Researcher: How does a small helical protein grip a surface where exposed hydrocarbon lies among charged side chains and open loop backbone? That is the problem on this response regulator from Gammaproteobacteria.

The target sequence is MSEHTDILSDAERAALAAVSAPPPARPVVLVVDDNPVNSEALMLYLKSKGIDGMTADGAQEALFKLHWEPRIALMITDLRMQPEDGLYLIHKVREMQEADRAALSIIVVSGDTDVKEAVDVMHLGVVDFLLKPVDLAKLLELVKRELKLA

The starting 71-residue minibinder is MSNKEILELMIEMLEKEMKRQIKLFKEKLKKAGIDDKELEEKFKKIMENIFERNKKEILELIEEEEKKERQ

This is the structural model for those sequences.
């Protein structure tokens, strides 16, 4: 009658591999603010909207996490931070040796606008420069667009 | 500090920032020699609307945190 052996097509093999493969790494947003309440609250908001987030309390912790967490695909940073400010942080990111790190998408948030600072920030190729108070719904839209999420 | 307490502090900080921005805008207009009360009021309204939308979002999150604690 039938002596068929089960031979998987290329499409069937691809489907089985896709089911067996680990899911793709989800992008993470790094929130940088020297006030931990600000960064943690924004991280909680993003997580409630289905976006993975982590925090840093300043430039040095942010650079450390960028070095060790390849899933970070977007950074949101305050400009006014101590001891190093957001401009210092952005410069250091753009100087990183890994091309994908140096090209990191960055959104800057500031409560005080200096024309020179705004020009300097824009020359470093940031995605957007937002004035405080930030509309959280608008920020979420920008984040989703940058992470290519629906 | 609990997630609820963090979110409550966020509302307080957002309100302080709104008030700071309204005050700063008034000072910038005064330094520029601009006396336009309609512009001041329009800016104030925009800032207040942003704060109220943000506050509503955060209050919803606080409510979700309270439900988690009950369960």
């Amino acid at each position: 009658m039938s002596e068929h052996t089960d031979i998987l097509s290329d499409a069937e093999r691809a489907a089985l591999a896709a089911v067996s493969a680990p899911p793709p790494a989800r992008p993470v947003v790094l929130v940088v603010d020297d006030n931990p309440v600000n960064s943690e609250a924004l991280m909680l908001y993003l997580k409630s909207k289905g976006i993975d987030g982590m925090t840093a309390d300043g430039a040095q912790e942010a650079l450390f996490k960028l070095h060790w967490e390849p899933r970070i695909a977007l950074m949101i940073t305050d400009l006014r931070m101590q001891p190093e400010d957001g401009l210092y942080l952005i410069h250091k990111v753009r100087e990183m040796q890994e091309a994908d790190r140096a090209a990191l998408s960055i959104i800057v948030v500031s409560g005080d606008t200096d024309v020179k600072e705004a020009v300097d920030v824009m020359h470093l190729g940031v995605v957007d420069f937002l004035l405080k108070p930030v509309d959280l719904a608008k920020l979420l839209e920008l984040v989703k667009r940058e992470l290519k999420l629906a | 500090m609990s997630n609820k307490e963090i979110l409550e502090l966020m509302i307080e900080m957002l309100e302080k920032e709104m008030k700071r921005q309204i005050k700063l805008f008034k000072e910038k207009l005064k330094k520029a020699g601009i006396d336009d009360k309609e512009l001041e009021e329009k800016f104030k309204k925009i800032m207040e609307n942003i704060f109220e939308r943000n506050k509503k979002e955060i209050l919803e999150l606080i409510e979700e945190e309270e439900k988690k604690e009950r369960q």

Modeller: All structures and effects here are computed, with nothing measured in a lab. The binder's first helix runs along target V37, A41 and L44 toward the loops bearing G111 and P133. Its second helix meets target P133 through L136, and Y45. Each mutant is compared with the baseline, the best design up to that point.

Researcher: Take I6T with I58V. I6, in the first helix, rests against target E40, A41 and L44, while I58, in the second, meets target L136.

Modeller: The predicted effect is neutral, so the baseline stands. T6 keeps the same neighbors, whereas V58 only grazes target L136. Both remain beta-branched, which may preserve enough of the original shape.

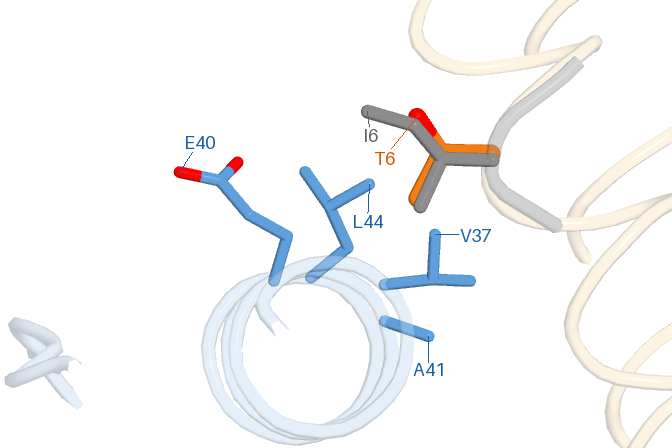
Binder mutation I6T beside target V37, E40, A41 and L44, with the old side chain gray, the new one orange and target residues blue. Throughout, dashed lines are the polar contacts of just the one model drawn; the description keeps to bonds found in a majority of the models.

Researcher: What about M13L and L14N in the first helix? M13 lies against target N35, V37 and N38, and L14 has no stable partner.

Modeller: This mutant is predicted to bind far more tightly and becomes the baseline. L13 touches just target V37, N14 brushes target P133, and binder M47 loses that proline. These sparse contacts don't explain the gain, and neither mutation can be credited alone.

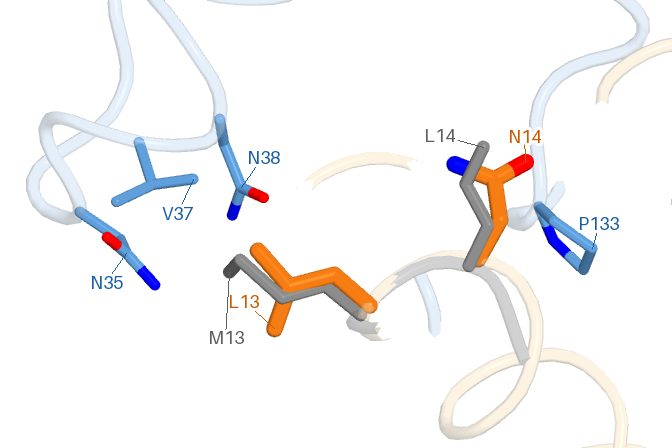
Binder mutations M13L and L14N with target N35, V37, N38 and P133.

Researcher: Then N14D with E57R? N14 skims target P133, and E57, in the second helix, forms a salt bridge with target K49.

Modeller: The pair underperforms badly in silico and is dropped. D14 settles against target P133, R57 lies along target Y45 and A137, and binder M18 and M47 gain contacts. Replacing a salt bridge with a positive charge near target K49 could outweigh that, though D14 may contribute.

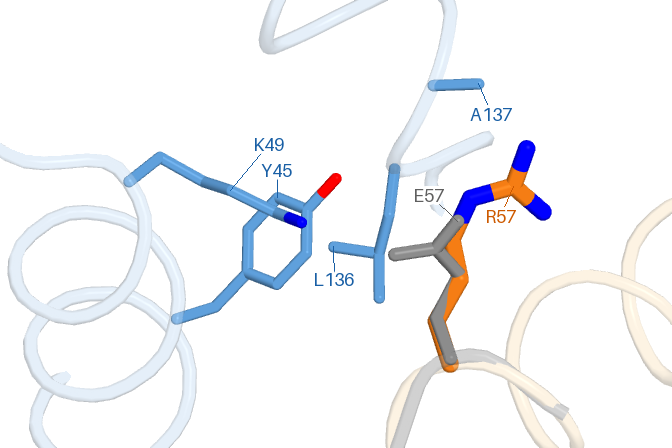
Binder mutation E57R with target Y45, K49, L136 and A137.

Researcher: Consider I6V and N54R. I6 covers target E40, A41 and L44. N54, in the second helix, hydrogen bonds to the backbone of target V134 and L136.

Modeller: It ranks far worse, and the baseline stays. The binder can't be placed reliably, so its new contacts are unknown. A short amide can both donate and accept backbone hydrogen bonds, while arginine's long side chain only donates. That makes N54R the likelier cause, although it isn't isolated.

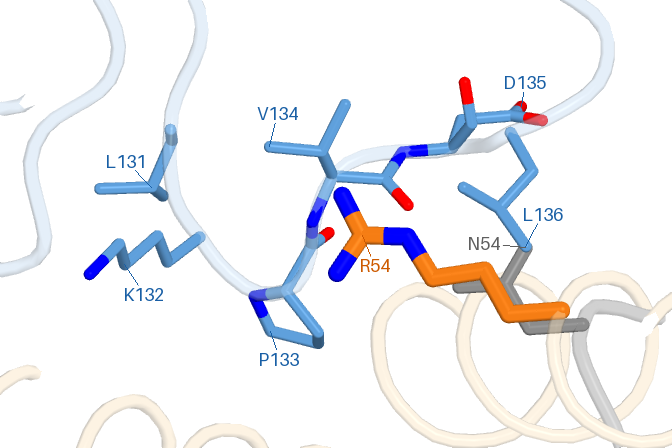
Binder mutation N54R, laid onto the earlier design's pose, with target L131, K132, P133, V134, D135 and L136.

Researcher: How about R20K and L24K, further along the first helix? R20 hydrogen bonds to the target's G111 backbone, and L24 leans on target D112.

Modeller: Predicted binding is about the same, and neither is kept. K20 has no lasting contact, but K24 takes over the bond to target G111 and pairs with target D112. The loss and gain may cancel.

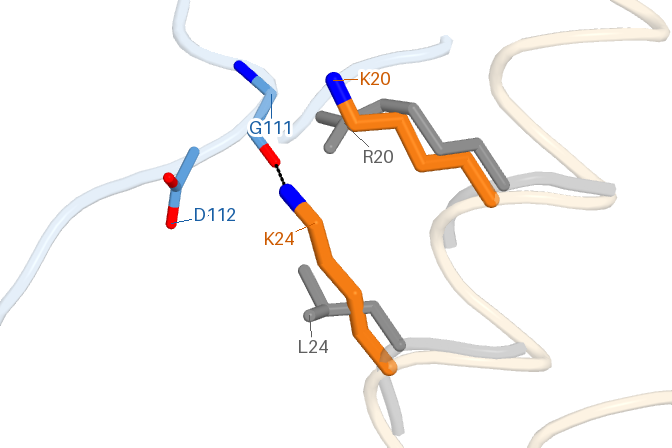
Binder mutations L24K and R20K with target G111 and D112.

Researcher: Now I6L with Q21T. I6 sits on target E40, A41 and L44. Q21, in the same helix, bonds to the target's G111 backbone and touches target L131.

Modeller: This outperforms the baseline in silico and replaces it. L6 shifts onto target V37, E40 and A41, and T21 bonds to the target's K132 backbone. Binder E17 gains a salt bridge with that lysine, and binder M18 and M47 reach target P133. Binder R20 and E57 lose their bonds to target G111 and K49, respectively. A closer fit around the target's P133 loop may be the benefit, from either mutation or both.

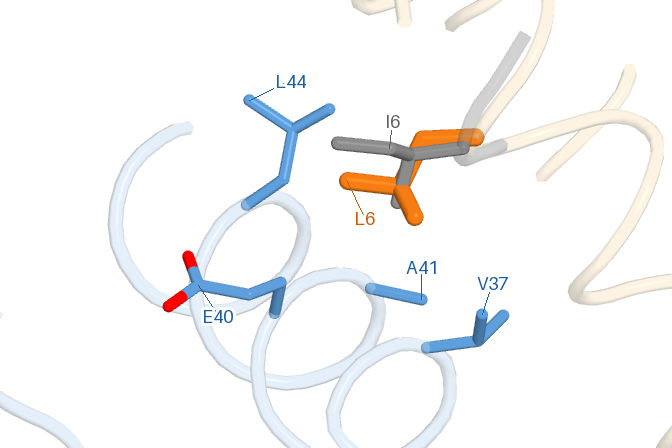
Binder mutation I6L with target V37, E40, A41 and L44.

Researcher: And L6N with R20S? L6 covers target V37, E40 and A41, while R20 now only brushes target G111 and D112.

Modeller: The predicted effect is negative, so both are discarded. N6 touches target L44 instead, S20 finds no steady partner, and binder E57 trades target Y45 for K49. An amide probably covers the valine and alanine less well than leucine does.

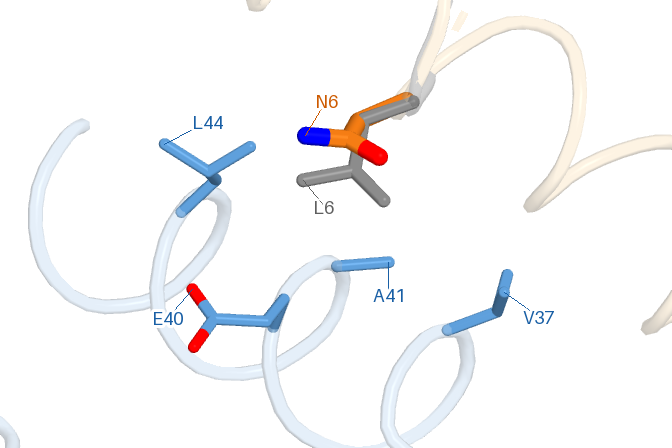
Binder mutation L6N with target V37, E40, A41 and L44.

Researcher: What happens with M10V and E57R? M10, in the first helix, spans target A41 and L136, and E57 hydrogen bonds to target Y45.

Modeller: The mutant is predicted to bind much more weakly and is set aside. V10 touches target V37 and A41 but misses L136, R57 meets only target A137, and binder L6, M47 and L61 each lose contact with a partner. Valine may be too short here. However, E57R also appears in the earlier steep decline, so it is equally suspect.

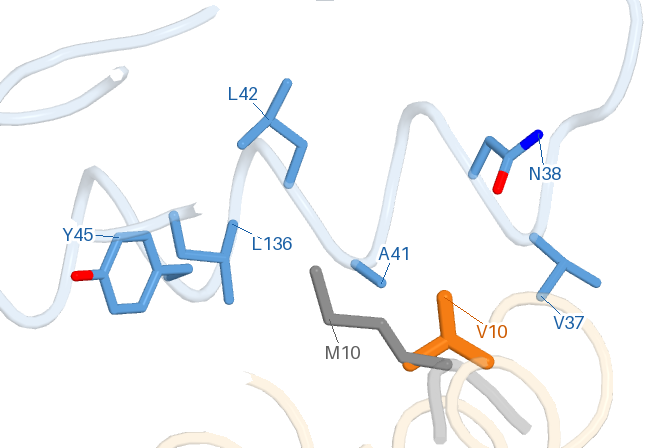
Binder mutation M10V with target V37, N38, A41, L42, Y45 and L136.

Researcher: Take L6Q and I58L. L6 lies over target V37, E40 and A41, and I58 against target L136.

Modeller: They are predicted to impair binding, and the baseline holds. L58 retains target L136, and binder E57 regains target K49, but Q6 moves to target L44 just as N6 does. The repetition suggests that amides suit position 6 poorly, even though threonine is tolerated in the starting design.

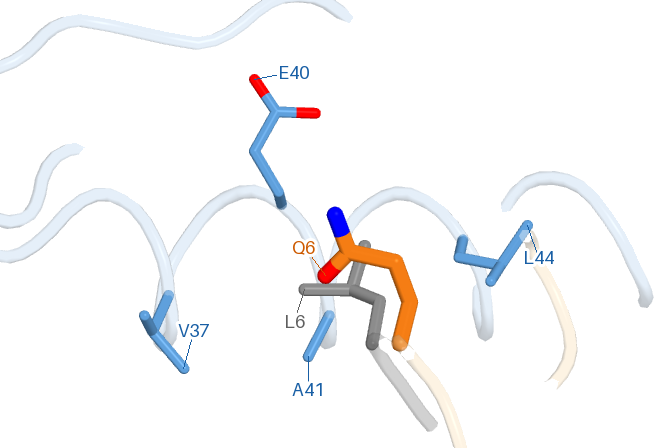
Binder mutation L6Q with target V37, E40, A41 and L44.

Researcher: What of L13Q with K28E, both in the first helix? L13 contacts target V37. K28 pairs with target D112 and bonds to the target's T113 backbone.

Modeller: The ranking hardly moves, and neither is adopted. Q13 only skims target N38, and E28 only skims target T113. Losing the salt bridge may cost little because water competes for exposed charges at an interface's edge.

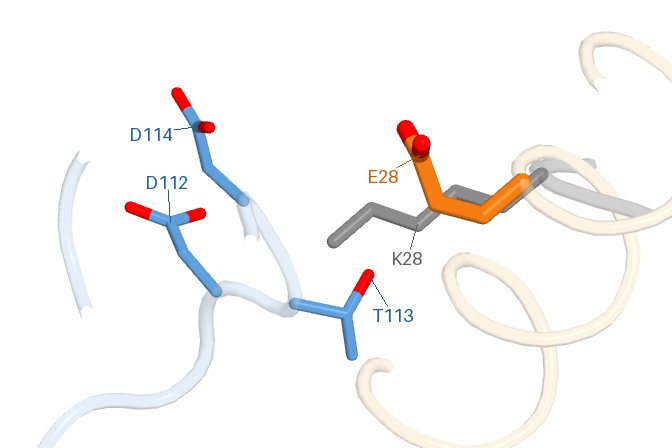
Binder mutation K28E with target D112, T113 and D114.

Researcher: Then E17Q and M18A, in the first helix? E17 lies against target K132 and P133, forming a salt bridge with the lysine. M18 touches that proline.

Modeller: No clear change is predicted, so the baseline remains. Q17 keeps both neighbors without the salt bridge, and A18 still reaches target P133. Neither the charge nor the long methionine seems essential.

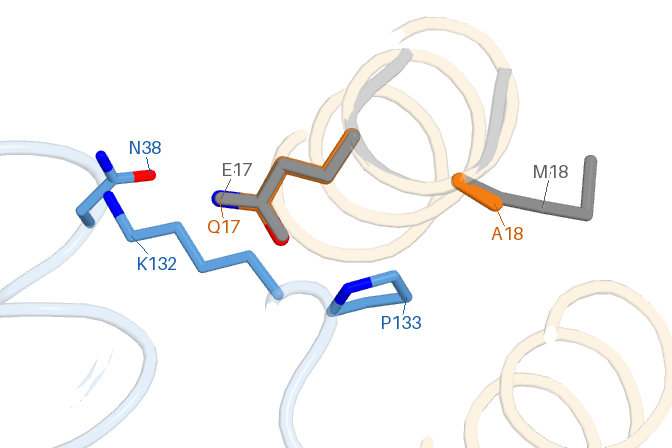
Binder mutations E17Q and M18A with target N38, K132 and P133.

Researcher: N14 and M47 meet target P133 from different helices. What do N14Q and M47I do?

Modeller: The mutant performs on a par with the baseline in silico and isn't retained. Q14 and I47 both still contact the proline. Each preserves its predecessor's polar or nonpolar character, which is apparently sufficient.

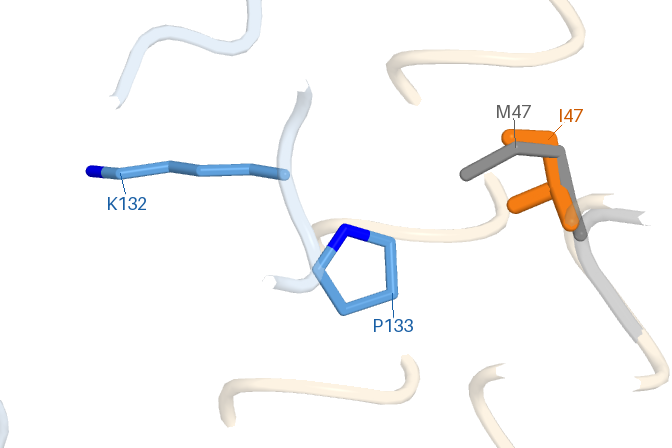
Binder mutation M47I with target K132 and P133.

Researcher: Consider E17V with I50N. E17 has its salt bridge to target K132 and touches P133. I50, in the second helix, rests on target P133 and D135.

Modeller: This one ranks worse and is left behind. V17 keeps its neighbors without the salt bridge, and N50 adds a hydrogen bond to the target's P133 backbone, but binder N14 and M47 lose that proline. Since Q17 manages without a charge, I suspect poorer nonpolar coverage of the ring, from either mutation.

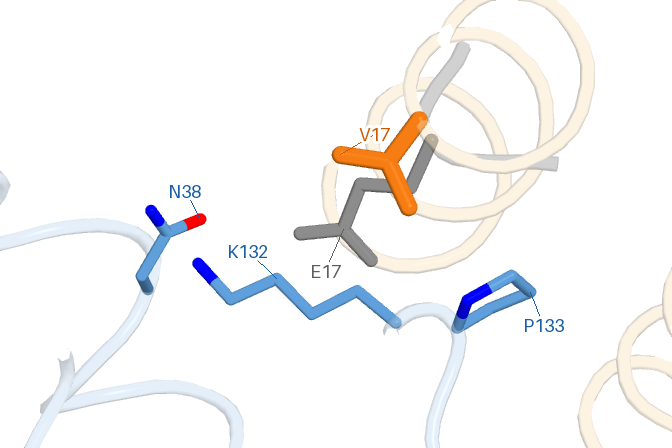
Binder mutation E17V with target N38, K132 and P133.

Researcher: How about N3A and L7F, near the binder's amino terminus? Both original residues touch target L44.

Modeller: The predicted effect is negligible, leaving the baseline as it is. A3 nearly loses target L44, while F7 covers it and extends to target Y45. Binder E57 regains target K49, but binder L6 loses target A41 and binder L61 loses target S48. The ring may simply redistribute contact.

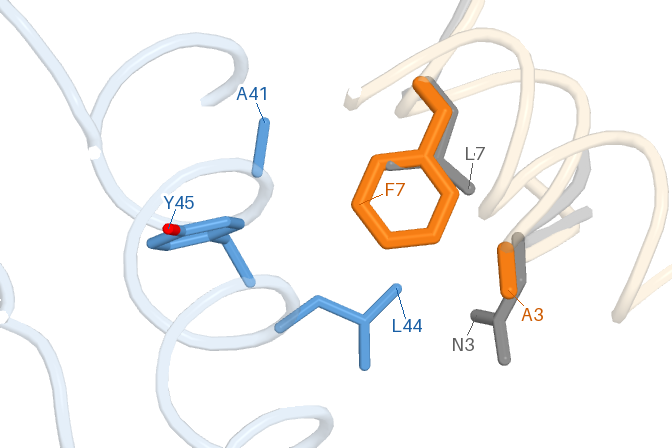
Binder mutations L7F and N3A with target A41, L44 and Y45.

Researcher: And E17D with M18I? E17 contacts target K132, including the salt bridge, and both residues touch target P133.

Modeller: Weaker binding is predicted, so they go no further. D17 and I18 keep those neighbors, but the salt bridge disappears and binder I50 loses target P133. Branching at position 18, where alanine is tolerated, might disturb the fit around the proline.

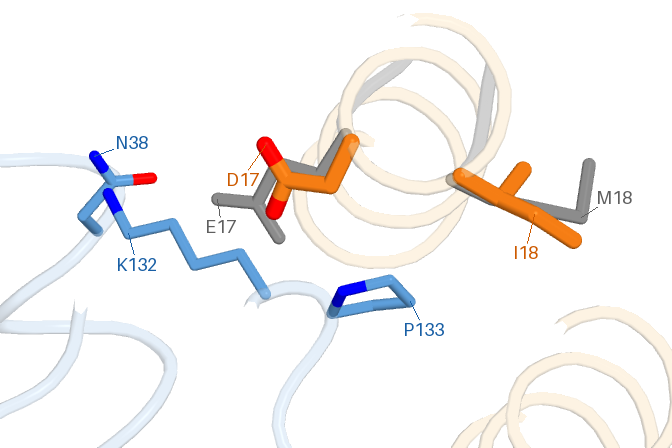
Binder mutations E17D and M18I with target N38, K132 and P133.

Researcher: What about E17D with L13V? L13 rests on target V37, and E17 engages target K132 and P133.

Modeller: It ranks level with the baseline, which stays. V13 only grazes target V37 and N38, and D17 again keeps its neighbors without the salt bridge. Aspartate is tolerated here, which points toward M18I, or its combination with D17, in the previous decline.

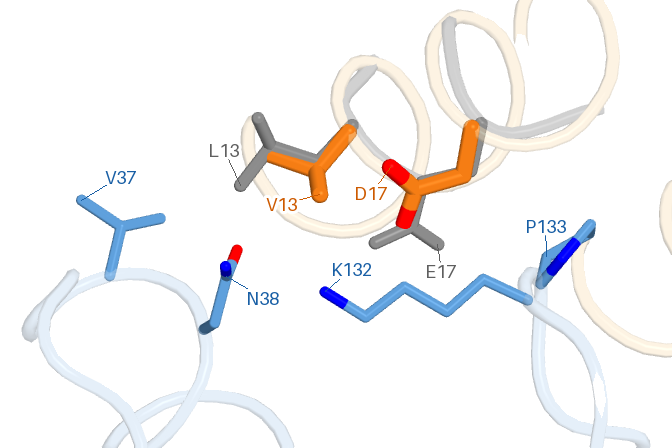
Binder mutations E17D and L13V with target V37, N38, K132 and P133.

Researcher: Take M10F and E57L. M10 reaches target A41 and L136, and E57 hydrogen bonds to target Y45.

Modeller: The pair is predicted to improve binding and becomes the baseline. F10 spreads across target V37, N38, A41 and L136, and binder L7 gains target A41. L57 lightly touches target Y45, L136 and A137. The ring plausibly fills the space between the target's helices better, while leucine avoids arginine's positive charge. Their separate contributions are unknown.

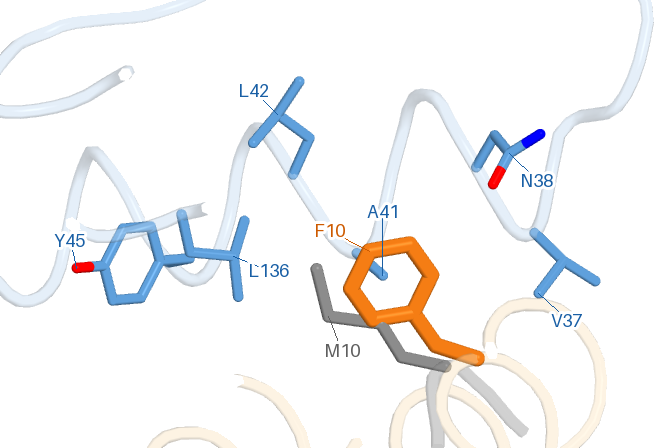
Binder mutation M10F with target V37, N38, A41, L42, Y45 and L136.

Researcher: Which design comes out best overall?

Modeller: That last mutant, carrying I6L, M10F, M13L, L14N, Q21T and E57L. It ranks far better than the start, with a confidently predicted interface.

Its sequence is MSNKELLELFIELNEKEMKRTIKLFKEKLKKAGIDDKELEEKFKKIMENIFERNKKLILELIEEEEKKERQ

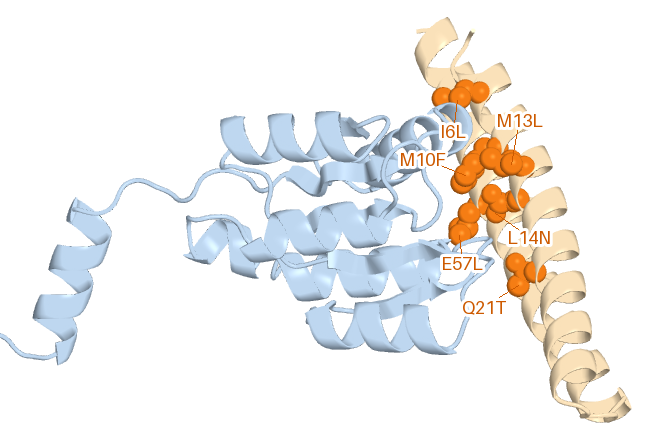
The final complex, with the target pale blue, the binder pale orange and side chains that differ from the start as orange spheres.

Researcher: So what does this target want from a binder?

Modeller: The predictions favor nonpolar coverage of target V37, A41, L44 and L136, supplied by leucines at binder positions 6 and 7, a large aromatic at 10 and isoleucine at 58. Target P133 is best surrounded by binder M18, M47 and I50, with a neutral amide at 14. Short polar side chains, binder T21 and N54, satisfy the neighboring backbone. Binder L13 arrives with N14 in the largest gain, yet tolerates replacement. Binder R53 pairs with target D135 but is never varied, while the salt bridges from binder 17 and 28 appear dispensable.

The predictions disfavor arginine at binder 54 or 57, amides at 6, valine at 10 and changes that loosen the fit around target P133. Because the mutations come in pairs, each single-position preference remains an inference.